Studying a minibinder: which mutations help it hold its target?

The target is the N-terminal domain-containing protein of a type I restriction enzyme R protein from Nitrospirota, and the binder is a 71-residue minibinder.

Target sequence: MDEYLSHIGLTQVQRRVVDFLISHKGYSNEDIEVNREFKIDLLDASFNARADIALKIEGKIFCIIKCVMNSLESWERHSIAFGRVVESYQIPYAIITDSENARVLDVVEGKLISEGLDSIPSRTDARKFINEKAFSPYSKEKAEREKRILYAFDAIGCSTNLD
Starting binder sequence, the first parent: EDRFEFLLRFFEDDEDSKDVKKMKKKLKKYLKVRKKFKKSGKNNKKIKKDFDEFQDKMYDDLNKFFNRHFR

Backbone model:
Amino acid sequence: MDEYLSHIGLTQVQRRVVDFLISHKGYSNEDIEVNREFKIDLLDASFNARADIALKIEGKIFCIIKCVMNSLESWERHSIAFGRVVESYQIPYAIITDSENARVLDVVEGKLISEGLDSIPSRTDARKFINEKAFSPYSKEKAEREKRILYAFDAIGCSTNLD
Amino acid sequence: EDRFEFLLRFFEDDEDSKDVKKMKKKLKKYLKVRKKFKKSGKNNKKIKKDFDEFQDKMYDDLNKFFNRHFR
């Protein structure tokens, strides 16, 4: 039972967050992707970076969400790096949440904007914001450093089995 | 693992600061603990809990390290 609930708990965090986005923030199913993967090329290696939830407006990803069961703060630098390098442009918002609390980050400035589930942008607010943003790419010279951050967190993650 | 050895090479060519050397030591220790966990600790509830806490600490240490160096 506990192992099943722990596995479902990760899925349950995503479900609760998706439900919250739809019921309280005005998003629809077409605005939301779950488990979206991005291929990242780093020197002589490549790996997949996964966004637990990606939010879109008019087909353009403007926010990535990391769903965690532990410390939200420990994932801030990872989430900033993620938003900077996984698309051809910087994804302006990154959110880390356990479905009860949230930390909303400005990817471009690399800093915390606000805390709490209520601070997650509504669809209406996101549409206004996106119409004002240029969605510029991150510096090519600095992108390798950001990819190293993503790789480090991925390498620390314990795969279920090494074999 | 090849991924972990590749990660350690990120720190070999650049600054020999004390902070980089300390992080490399932490990463090498983490790998040893993870290998032991995978071989003998998966079915032991206390060992698994201790490993999960160590892993969470590594994420926190990485977060702080990169905030200091890759702002």

Every structure and binding outcome below is a computational estimate based on predicted interfaces; none has been measured in the laboratory.

1. Problem: The candidate carries E1S, Q55H, F66L and N67D. In the parent, binder Glu1 only grazes target Leu162, Gln55 hydrogen-bonds to the backbone of target Ile156, Phe66 packs against target Ile149, Ala152 and Phe153, and Asn67 lies against target Arg77. Evaluate the effect of the four mutations on the predicted affinity of the binder for the target.
Solution: Predicted affinity decreases sharply, and the parent is kept. The model cannot place this candidate's new side chains reliably, so there are no new contacts to interpret. Leucine is smaller than phenylalanine and lacks its ring, so a poorer fit at position 66 may contribute, but the four mutations cannot be separated.

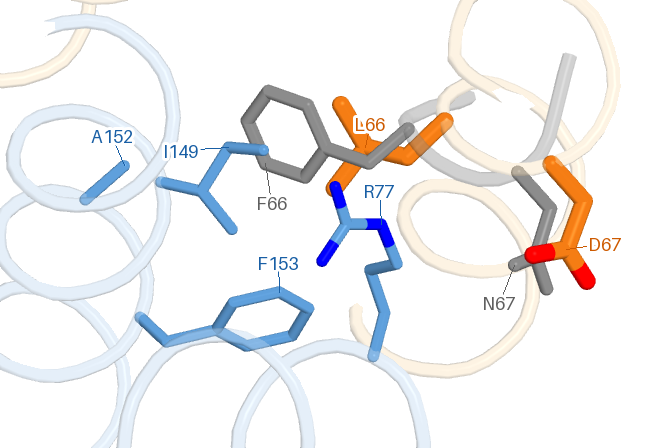
Close-up of F66L and N67D near target Arg77, Ile149, Ala152 and Phe153, with the old side chains gray, the new ones orange and the target's residues blue. Each close-up shows one of several predicted models, with close polar atoms joined by dashes; the discussion ignores those that don't recur across predictions.

2. Problem: The candidate carries R3K and F66Y. In the parent, binder Arg3 packs on target Tyr151, makes a hydrogen bond to it through its own backbone, and forms a salt bridge with target Asp154. Binder Phe66 packs on target Ile149, Ala152 and Phe153. Can you tell me whether this candidate is predicted to be better, worse or the same as the parent for binding the target?
Solution: Better, by prediction, and both mutations carry forward into a new parent. Lys3 keeps all of Arg3's contacts, as its matching positive charge would suggest. Tyr66 stays on Ile149 and Ala152 but leaves Phe153, while binder Leu7 gains packing on target Ala155. These small shifts do not clearly explain the gain.

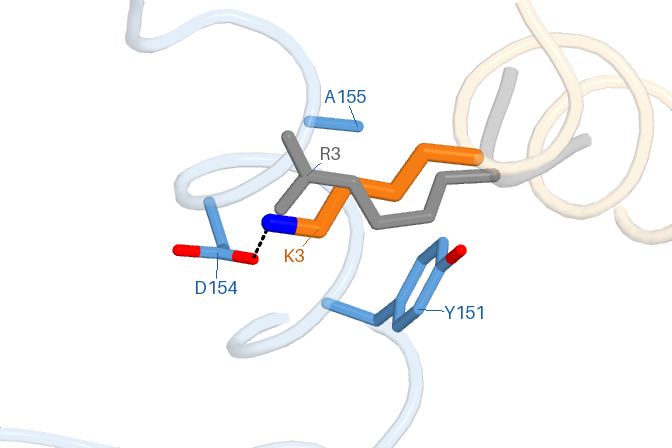
Close-up of R3K near target Tyr151, Asp154 and Ala155.

3. Problem: The candidate carries Y30F and R71P. In the parent, binder Tyr30 packs on target Ile156 and hydrogen-bonds to its backbone, while Arg71 makes only slight contact with target Arg77 and Arg84. True or false: these mutations are predicted to make the binder a weaker binder of the target.
Solution: False; predicted binding barely shifts, and the parent stays as it is. Phe30 gives up the hydrogen bond but still packs on Ile156, Pro71 has no lasting contact with the target, and binder Lys3 adds packing on target Ala155. The likely reading is that the ring at position 30 matters more than its hydroxyl.

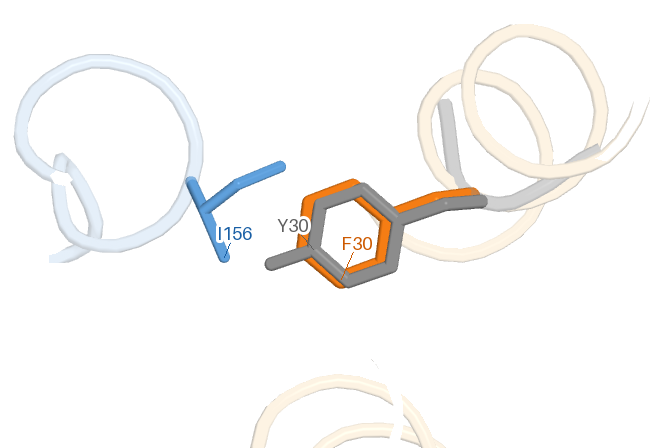
Close-up of Y30F near target Ile156.

4. Problem: The candidate carries M58L and N63R. In the parent, binder Met58 packs on target Ile156. Binder Asn63 packs on target Ser74 and hydrogen-bonds to the backbones of target Glu73 and Arg77. Does this candidate gain or lose predicted affinity for the target?
Solution: It is predicted to lose affinity, so the parent is kept. Leu58 still packs on Ile156. Arg63 packs on Glu73 and Ser74 and forms a salt bridge with Glu73, but both backbone hydrogen bonds disappear. Elsewhere, binder Arg34 loses its hydrogen bond to the backbone of target Ala155, Asn67 leaves Arg77 and Phe70 leaves Ile149, while Phe10 gains Leu43. Perhaps the new charge pair does not repay the lost hydrogen bonds, though M58L came along too.

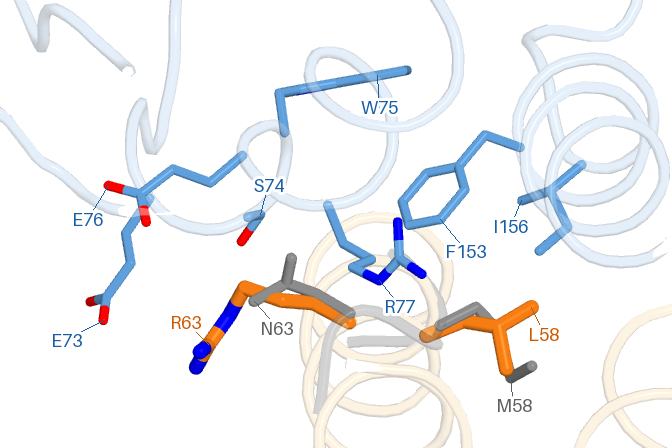
Close-up of N63R and M58L near target Glu73, Ser74, Trp75, Glu76, Arg77, Phe153 and Ile156.

5. Problem: The candidate carries F6L, F10A, L27M and R34F. In the parent, binder Phe6 packs on target Leu42, Leu43, Ala45 and Tyr151, and Phe10 packs on target Leu42, Arg148 and Tyr151. Leu27 only brushes target Ile156, and Arg34 hydrogen-bonds to the backbone of target Ala155. Evaluate the effect of these mutations on predicted affinity.
Solution: Predicted affinity decreases greatly, and the parent is kept. Leu6 retains only Tyr151, and Ala10 has little more than a glancing contact with Arg148. Met27 now packs on Ile156 and Phe34 on target Ser159, while binder Leu7 loses Ala155. The likeliest reason is the loss of two large aromatic side chains from one patch, although the other two mutations may share the blame.

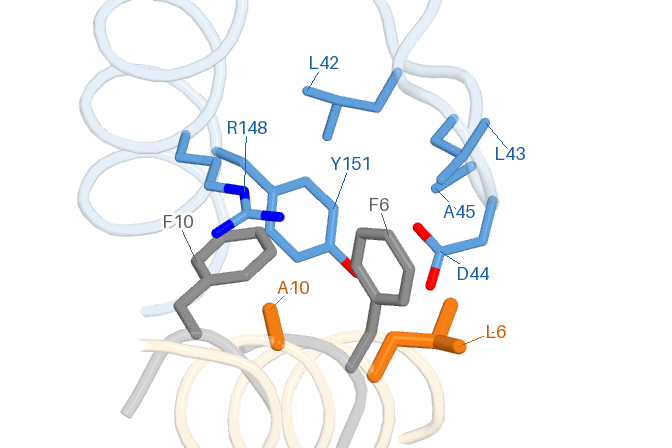
Close-up of F6L and F10A near target Leu42, Leu43, Asp44, Ala45, Arg148 and Tyr151.

6. Problem: The candidate carries D56E and N63M. In the parent, binder Asp56 hydrogen-bonds to target Asn70. Binder Asn63 packs on target Ser74 and hydrogen-bonds to the backbones of target Glu73 and Arg77. Is this candidate predicted to be better, worse or the same as the parent?
Solution: Much worse, by prediction, and the parent is kept. Glu56 has no lasting contact with the target. Met63 packs on Ser74, Trp75 and Phe153 but makes neither of the old hydrogen bonds. Binder Leu7 also leaves Ala155, and Asn67 leaves Arg77. Methionine's nonpolar side chain cannot replace asparagine's hydrogen bonds, which probably matters here, but the change at position 56 is mixed in.

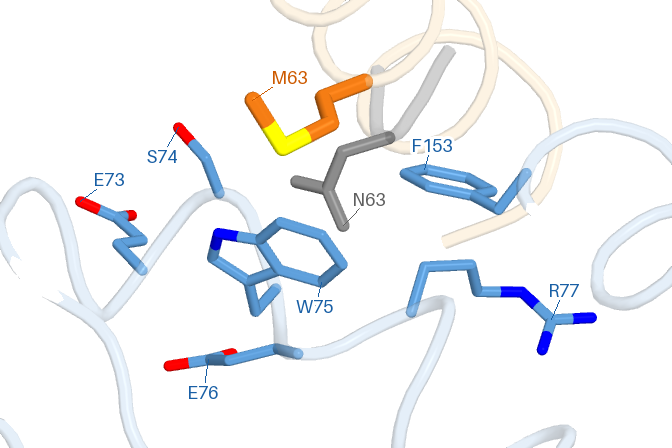
Close-up of N63M near target Glu73, Ser74, Trp75, Glu76, Arg77 and Phe153.

7. Problem: The candidate carries K3M and R34A. In the parent, binder Lys3 packs on target Tyr151, hydrogen-bonds to it through its backbone and forms a salt bridge with target Asp154. Binder Arg34 hydrogen-bonds to the backbone of target Ala155. True or false: these mutations are predicted to make the binder a weaker binder of the target.
Solution: False; the prediction is about level, and the parent stays. Met3 keeps the backbone hydrogen bond and packs on Tyr151, Asp154, Ala155 and Cys158. Ala34 scarcely reaches Ser159. Binder Tyr30 gains packing and a hydrogen bond at Ser159, and Lys38 gains a hydrogen bond to the backbone of target Leu162. The extra nonpolar packing at position 3 may offset its lost salt bridge.

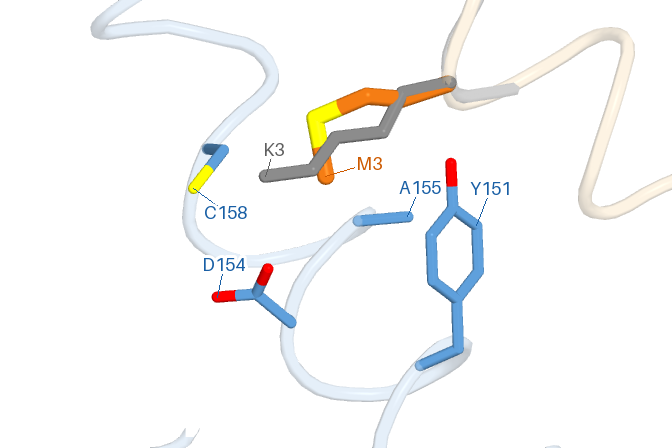
Close-up of K3M near target Tyr151, Asp154, Ala155 and Cys158.

8. Problem: The candidate carries D2W, F6M, D52S and N63F. In the parent, binder Asp2 only skims target Tyr151, and Asp52 has no lasting contact. Phe6 packs on target Leu42, Leu43, Ala45 and Tyr151. Asn63 packs on target Ser74 and hydrogen-bonds to the backbones of Glu73 and Arg77. Does this candidate gain or lose predicted affinity?
Solution: It is predicted to lose a great deal, and the parent is kept. Trp2 and Ser52 touch no more than their predecessors. Met6 packs on Asp44, Ala45 and Tyr151 but leaves both leucines, and Phe63 packs on Ser74 and Arg77 without the hydrogen bonds. Binder Lys3 and Phe4 gain Ala155 and Tyr66 gains Phe153, while Asn67 loses Arg77 and Phe70 loses Ile149. Phenylalanine's inability to hydrogen-bond through its side chain is a plausible factor, not an isolated one.

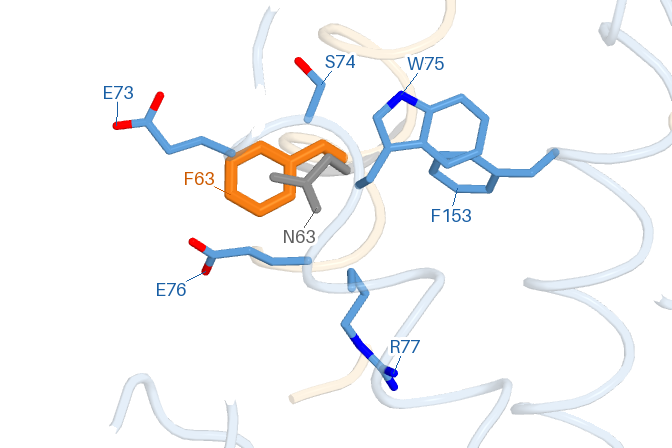
Close-up of N63F near target Glu73, Ser74, Trp75, Glu76, Arg77 and Phe153.

9. Problem: The candidate carries K3Q, F10W, D52Y and R71L. In the parent, binder Lys3 has its packing and backbone hydrogen bond at target Tyr151 and its salt bridge with Asp154. Phe10 packs on target Leu42, Arg148 and Tyr151. Asp52 has no lasting contact, and Arg71 lightly meets Arg77 and Arg84. Evaluate the effect of these mutations on predicted affinity.
Solution: No discernible effect is predicted, and the parent stays. Gln3 keeps the contacts with Tyr151, adds packing on Asp154 and Ala155, and swaps the salt bridge for a hydrogen bond to Asp154. Trp10 keeps all of Phe10's contacts, as another large aromatic might. Tyr52 and Leu71 touch the target only lightly. Binder Phe4 gains Ala155, but Phe6 loses Leu42 and Leu43, and Leu7 loses Tyr151.

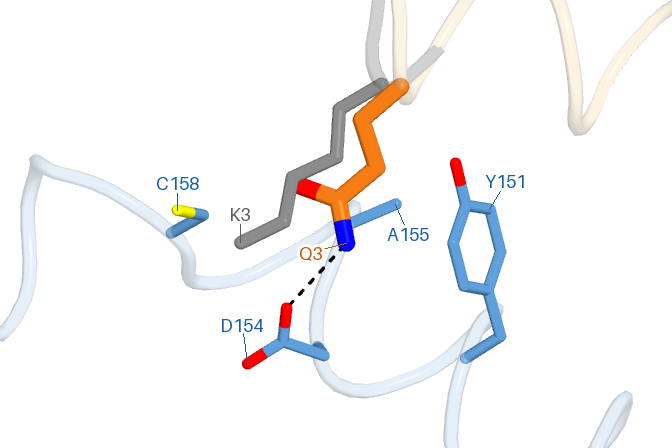
Close-up of K3Q near target Tyr151, Asp154, Ala155 and Cys158.

10. Problem: The candidate carries L27A, D52P, N63E and F70Y. In the parent, binder Leu27 grazes target Ile156 and Asp52 has no lasting contact. Asn63 packs on target Ser74 and hydrogen-bonds to the backbones of Glu73 and Arg77. Phe70 packs on target Arg145 and Ile149 and makes a hydrogen bond to Arg77 through its backbone. Is this candidate predicted to be better, worse or the same as the parent?
Solution: Far worse, by prediction, and the parent is kept. Glu63 packs on Ser74, Glu76 and Arg77 and keeps the hydrogen bond to Arg77's backbone, but loses the one to Glu73. Tyr70 keeps its packing and hydrogen-bonds to Arg145, but its backbone bond to Arg77 is gone. Ala27 and Pro52 have no lasting contact. Binder Phe6 trades Leu43 for Asp44, and Asn67 leaves Arg77. Glu63 sits near the like-charged Glu76, so repulsion is one likely cost among several possible ones.

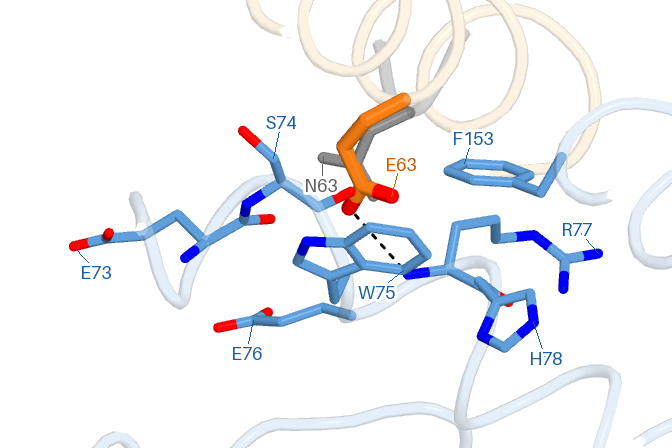
Close-up of N63E near target Glu73, Ser74, Trp75, Glu76, Arg77, His78 and Phe153.

11. Problem: The candidate carries L7Q, F10L, K38R and D56E. In the parent, binder Leu7 packs on target Tyr151, Ala152 and Ala155, and Phe10 on target Leu42, Arg148 and Tyr151. Lys38 has no lasting contact, and Asp56 hydrogen-bonds to target Asn70. True or false: these mutations are predicted to make the binder a weaker binder of the target.
Solution: True; it is predicted to become weaker, and the parent is kept. Gln7 retains only Ala152, and Leu10 only Arg148. Arg38 just touches Ser159, while Glu56 keeps its hydrogen bond and also packs on Asn70. Binder Lys3 loses its backbone hydrogen bond to Tyr151, Phe6 loses Leu43, and Arg9 loses a salt bridge with Asp44. A polar side chain at 7 and a smaller, ringless one at 10 probably suit this largely nonpolar patch less well.

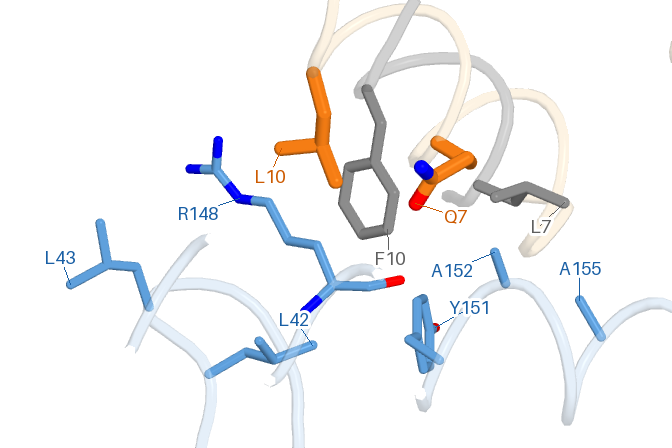
Close-up of L7Q and F10L near target Leu42, Leu43, Arg148, Tyr151, Ala152 and Ala155.

12. Problem: The candidate carries F6R, F10Y, Y30F and R34D. In the parent, binder Phe6 packs on target Leu42, Leu43, Ala45 and Tyr151, and Phe10 on Leu42, Arg148 and Tyr151. Tyr30 packs on target Ile156 and hydrogen-bonds to its backbone, and Arg34 hydrogen-bonds to the backbone of Ala155. Does this candidate gain or lose predicted affinity?
Solution: It is predicted to gain affinity, and all four mutations carry forward into a new parent. Arg6 packs on Ala45 and Tyr151 and hydrogen-bonds to Tyr151. Tyr10 keeps Phe10's packing, adds Asp44 and hydrogen-bonds to it. Phe30 still packs on Ile156, and Asp34 only nears Ser159. Binder Lys3 gains Ala155, while Leu7 loses Ala155, Leu62 loses Ile156 and Phe70 loses Ile149. The new polar contacts at 6 and 10 may account for the gain, but the set cannot be split.

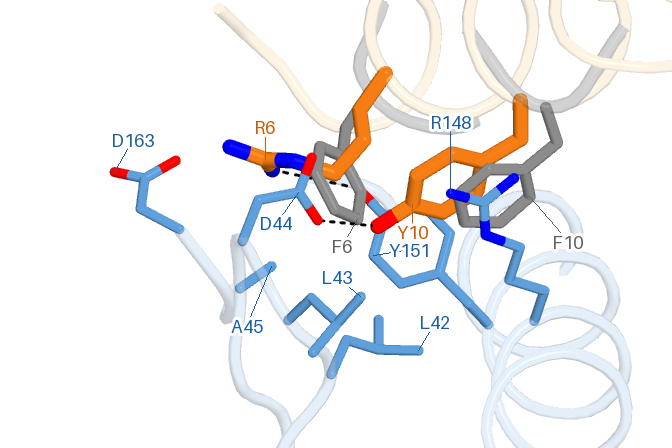
Close-up of F10Y and F6R near target Leu42, Leu43, Asp44, Ala45, Arg148, Tyr151 and Asp163.

13. Problem: The candidate carries F30I, D56H and Y59L. In the parent, binder Phe30 packs on target Ile156 and Asp56 hydrogen-bonds to target Asn70. Tyr59 packs on target Trp75, Phe153 and Ile156 and hydrogen-bonds to the backbone of Gly157. Evaluate the effect of these mutations on predicted affinity.
Solution: Predicted affinity decreases, and the parent is kept. Ile30 scarcely meets Ile156, His56 packs on Asn70 without the hydrogen bond, and Leu59 keeps the packing, adds Gly157 and loses its hydrogen bond. Binder Arg6 and Asp14 gain salt bridges with Asp44 and Arg145, and Leu7 gains Ile156, but Lys3 loses its salt bridge and packing on Tyr151, and Arg6 leaves Ala45. Leucine has no hydroxyl with which to replace tyrosine's hydrogen bond, a likely part of the cost.

14. Problem: The candidate carries K38I, K45P and D56N. In the parent, binder Lys38 packs on target Thr160, Lys45 has no lasting contact, and Asp56 hydrogen-bonds to target Asn70. Is this candidate predicted to be better, worse or the same as the parent?
Solution: Better, by prediction, and all three mutations carry forward into a new parent. Ile38 just grazes Ser159, and Pro45 still touches nothing lasting. Asn56 keeps the hydrogen bond to Asn70 and packs on it as well. Nearby, binder Phe37 gains packing on Ser159, and Lys42 gains packing there plus a hydrogen bond to its backbone. The added contacts around Ser159 fit the gain, but which mutation brings them is unclear.

15. Problem: The candidate carries R6N, L27A, F51W and N67F. In the parent, binder Arg6 packs on target Ala45 and Tyr151 and hydrogen-bonds to Tyr151. Leu27 skims Ile156, Phe51 packs on Ser159, and Asn67 packs on Arg77. True or false: these mutations are predicted to make the binder a weaker binder of the target.
Solution: True; it is predicted to become weaker, and the parent is kept. Asn6 keeps its contacts with Tyr151 but loses Ala45, Ala27 has no lasting contact, and Trp51 still packs on Ser159. Phe67 spreads over Glu76, Arg77 and Ile80. Binder His69 gains a backbone hydrogen bond to Arg145, while Leu7 leaves Tyr151 and Asn56 stops packing on Asn70. Asparagine's shorter reach at position 6 may contribute; the contacts do not settle it.

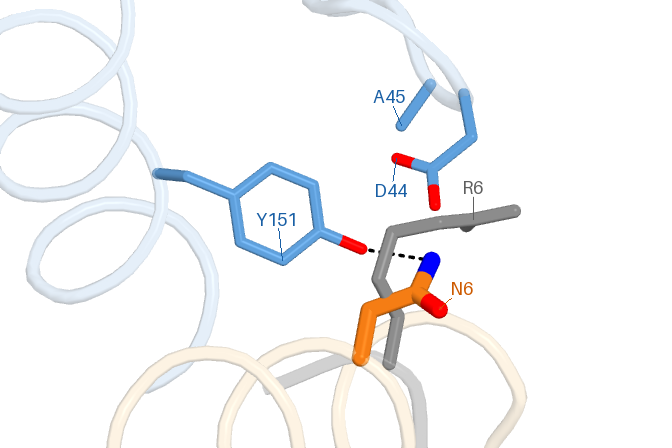
Close-up of R6N near target Asp44, Ala45 and Tyr151.

16. Problem: The candidate carries Y10F, N67T and F70Y. In the parent, binder Tyr10 packs on target Leu42, Asp44, Arg148 and Tyr151 and hydrogen-bonds to Asp44. Asn67 packs on Arg77. Phe70 packs on Arg145 and Ile149 and makes a backbone hydrogen bond to Arg77. Does this candidate gain or lose predicted affinity?
Solution: Neither; predicted affinity is about unchanged, and the parent stays. Phe10 keeps Arg148 and Tyr151 but loses Leu42 and Asp44, Thr67 makes only slight contact with Arg77, and Tyr70 keeps every contact of Phe70. Binder Leu7 loses Tyr151, and Arg9 its salt bridge with Asp44. The aromatic ring left at position 10 may be enough to hold this patch.

17. Problem: The candidate carries E1M and N67T. In the parent, binder Glu1 has no lasting contact, and Asn67 packs on target Arg77. Evaluate the effect of these mutations on predicted affinity.
Solution: No discernible effect is predicted, and the parent stays. Met1 also finds no lasting contact, and Thr67 only brushes Arg77. Binder Leu7 loses Tyr151, and Lys42 stops packing on Ser159. Asn67's packing therefore seems to add little.

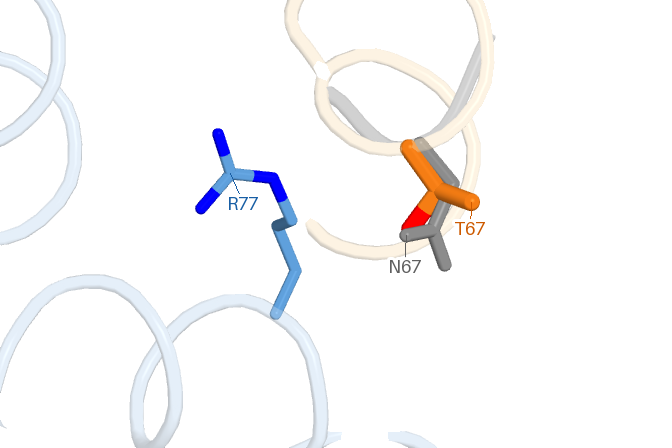
Close-up of N67T near target Arg77.

18. Problem: The candidate carries R6F, F37Q and K42F. In the parent, binder Arg6 packs on target Ala45 and Tyr151 and hydrogen-bonds to Tyr151, and Phe37 packs on Ser159. Lys42 packs on Ser159, hydrogen-bonds to the backbones of Ser159 and Asn161, and forms a salt bridge with Asp163. Is this candidate predicted to be better, worse or the same as the parent?
Solution: Much worse, by prediction, and the parent is kept. Phe6 packs on Leu42, Ala45 and Tyr151, Gln37 has no lasting contact, and Phe42 hardly meets Ser159. Binder Tyr10 also loses its hydrogen bond to Asp44 and its packing on Leu42 and Tyr151. Phenylalanine carries no charge to pair with Asp163, so the loss of Lys42 is a likely cost, but it is not isolated.

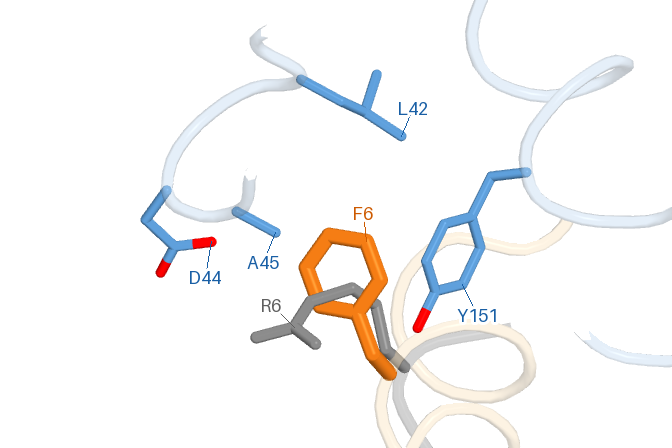
Close-up of R6F near target Leu42, Asp44, Ala45 and Tyr151.

19. Problem: The candidate carries K3R, R6K and D13E. In the parent, binder Lys3 packs on target Tyr151 and Ala155, makes its backbone hydrogen bond to Tyr151 and pairs with Asp154. Arg6 packs on Ala45 and Tyr151 and hydrogen-bonds to Tyr151, and Asp13 forms a salt bridge with Arg148. True or false: these mutations are predicted to make the binder a weaker binder of the target.
Solution: False; predicted binding barely shifts, and the parent stays. Arg3 keeps the backbone hydrogen bond, adds one to the backbone of Ala155 and packs on Ala155 and Cys158, but loses the salt bridge. Lys6 keeps its packing and hydrogen-bonds to the backbone of Asp44, and Glu13 keeps its salt bridge. Binder Asp14 also pairs with Arg148, which Arg9 now approaches with like charge, while Leu7 loses Tyr151 and Lys42 loses Ser159. Each mutation preserves charge, which probably explains the small effect.

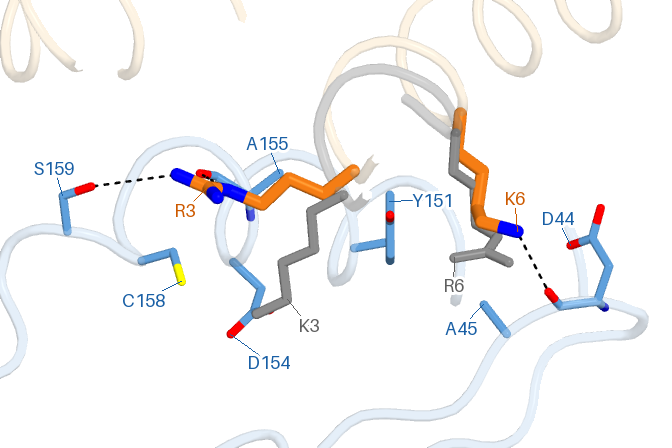
Close-up of K3R and R6K near target Asp44, Ala45, Tyr151, Asp154, Ala155, Cys158 and Ser159.

The best design overall is the candidate from problem 14, predicted to bind far more strongly than the starting binder. It carries R3K, F6R, F10Y, Y30F, R34D, K38I, K45P, D56N and F66Y.

Final binder sequence: EDKFERLLRYFEDDEDSKDVKKMKKKLKKFLKVDKKFIKSGKNNPKIKKDFDEFQNKMYDDLNKFYNRHFR

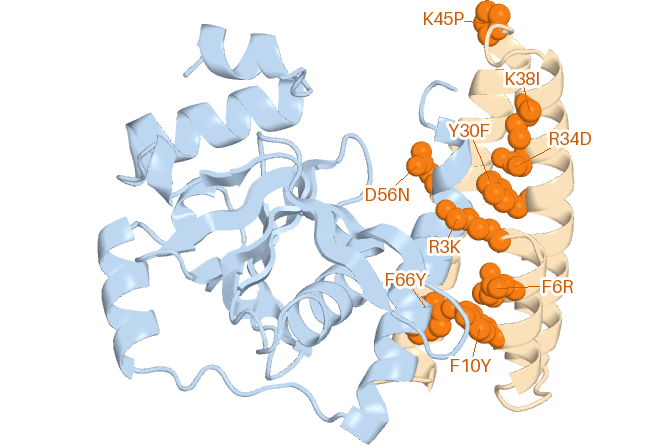
The whole final complex, with the target pale blue, the binder pale orange, and the side chains that differ from the start shown as orange spheres.

What this target wants from a binder

The predictions favor asparagine at binder position 63, hydrogen-bonded to the backbones of target Glu73 and Arg77. Arginine, methionine, phenylalanine and glutamate all appear there in weaker candidates, and each loses at least one of those bonds, though never as the only mutation.

Around target Leu42, Asp44, Arg148 and Tyr151, position 10 favors an aromatic: phenylalanine, tryptophan and tyrosine all serve, while alanine and leucine appear only in weaker sets. Position 6 accepts arginine or lysine, and phenylalanine served earlier parents. Leucine at 7 and an aromatic at 30 and 66 also look worth keeping, as does tyrosine at 59. At position 56, aspartate or asparagine suits target Asn70, whereas glutamate and histidine occur only in weaker sets. Phe37 and Lys42 seem to support the edge around Ser159 and Asp163, but they were lost together, so their separate worth is unknown.

Other positions are forgiving. Lysine, arginine, glutamine and methionine all work at position 3, so its salt bridge with Asp154 looks dispensable, and threonine can replace asparagine at 67.

The predictions advise against giving up Asn63's hydrogen bonds for greasy bulk or charge, placing negative charge near target Glu76, and shrinking the aromatic at position 10. Most of these lessons come from mutations made together, so they are best treated as strong hints to test one at a time.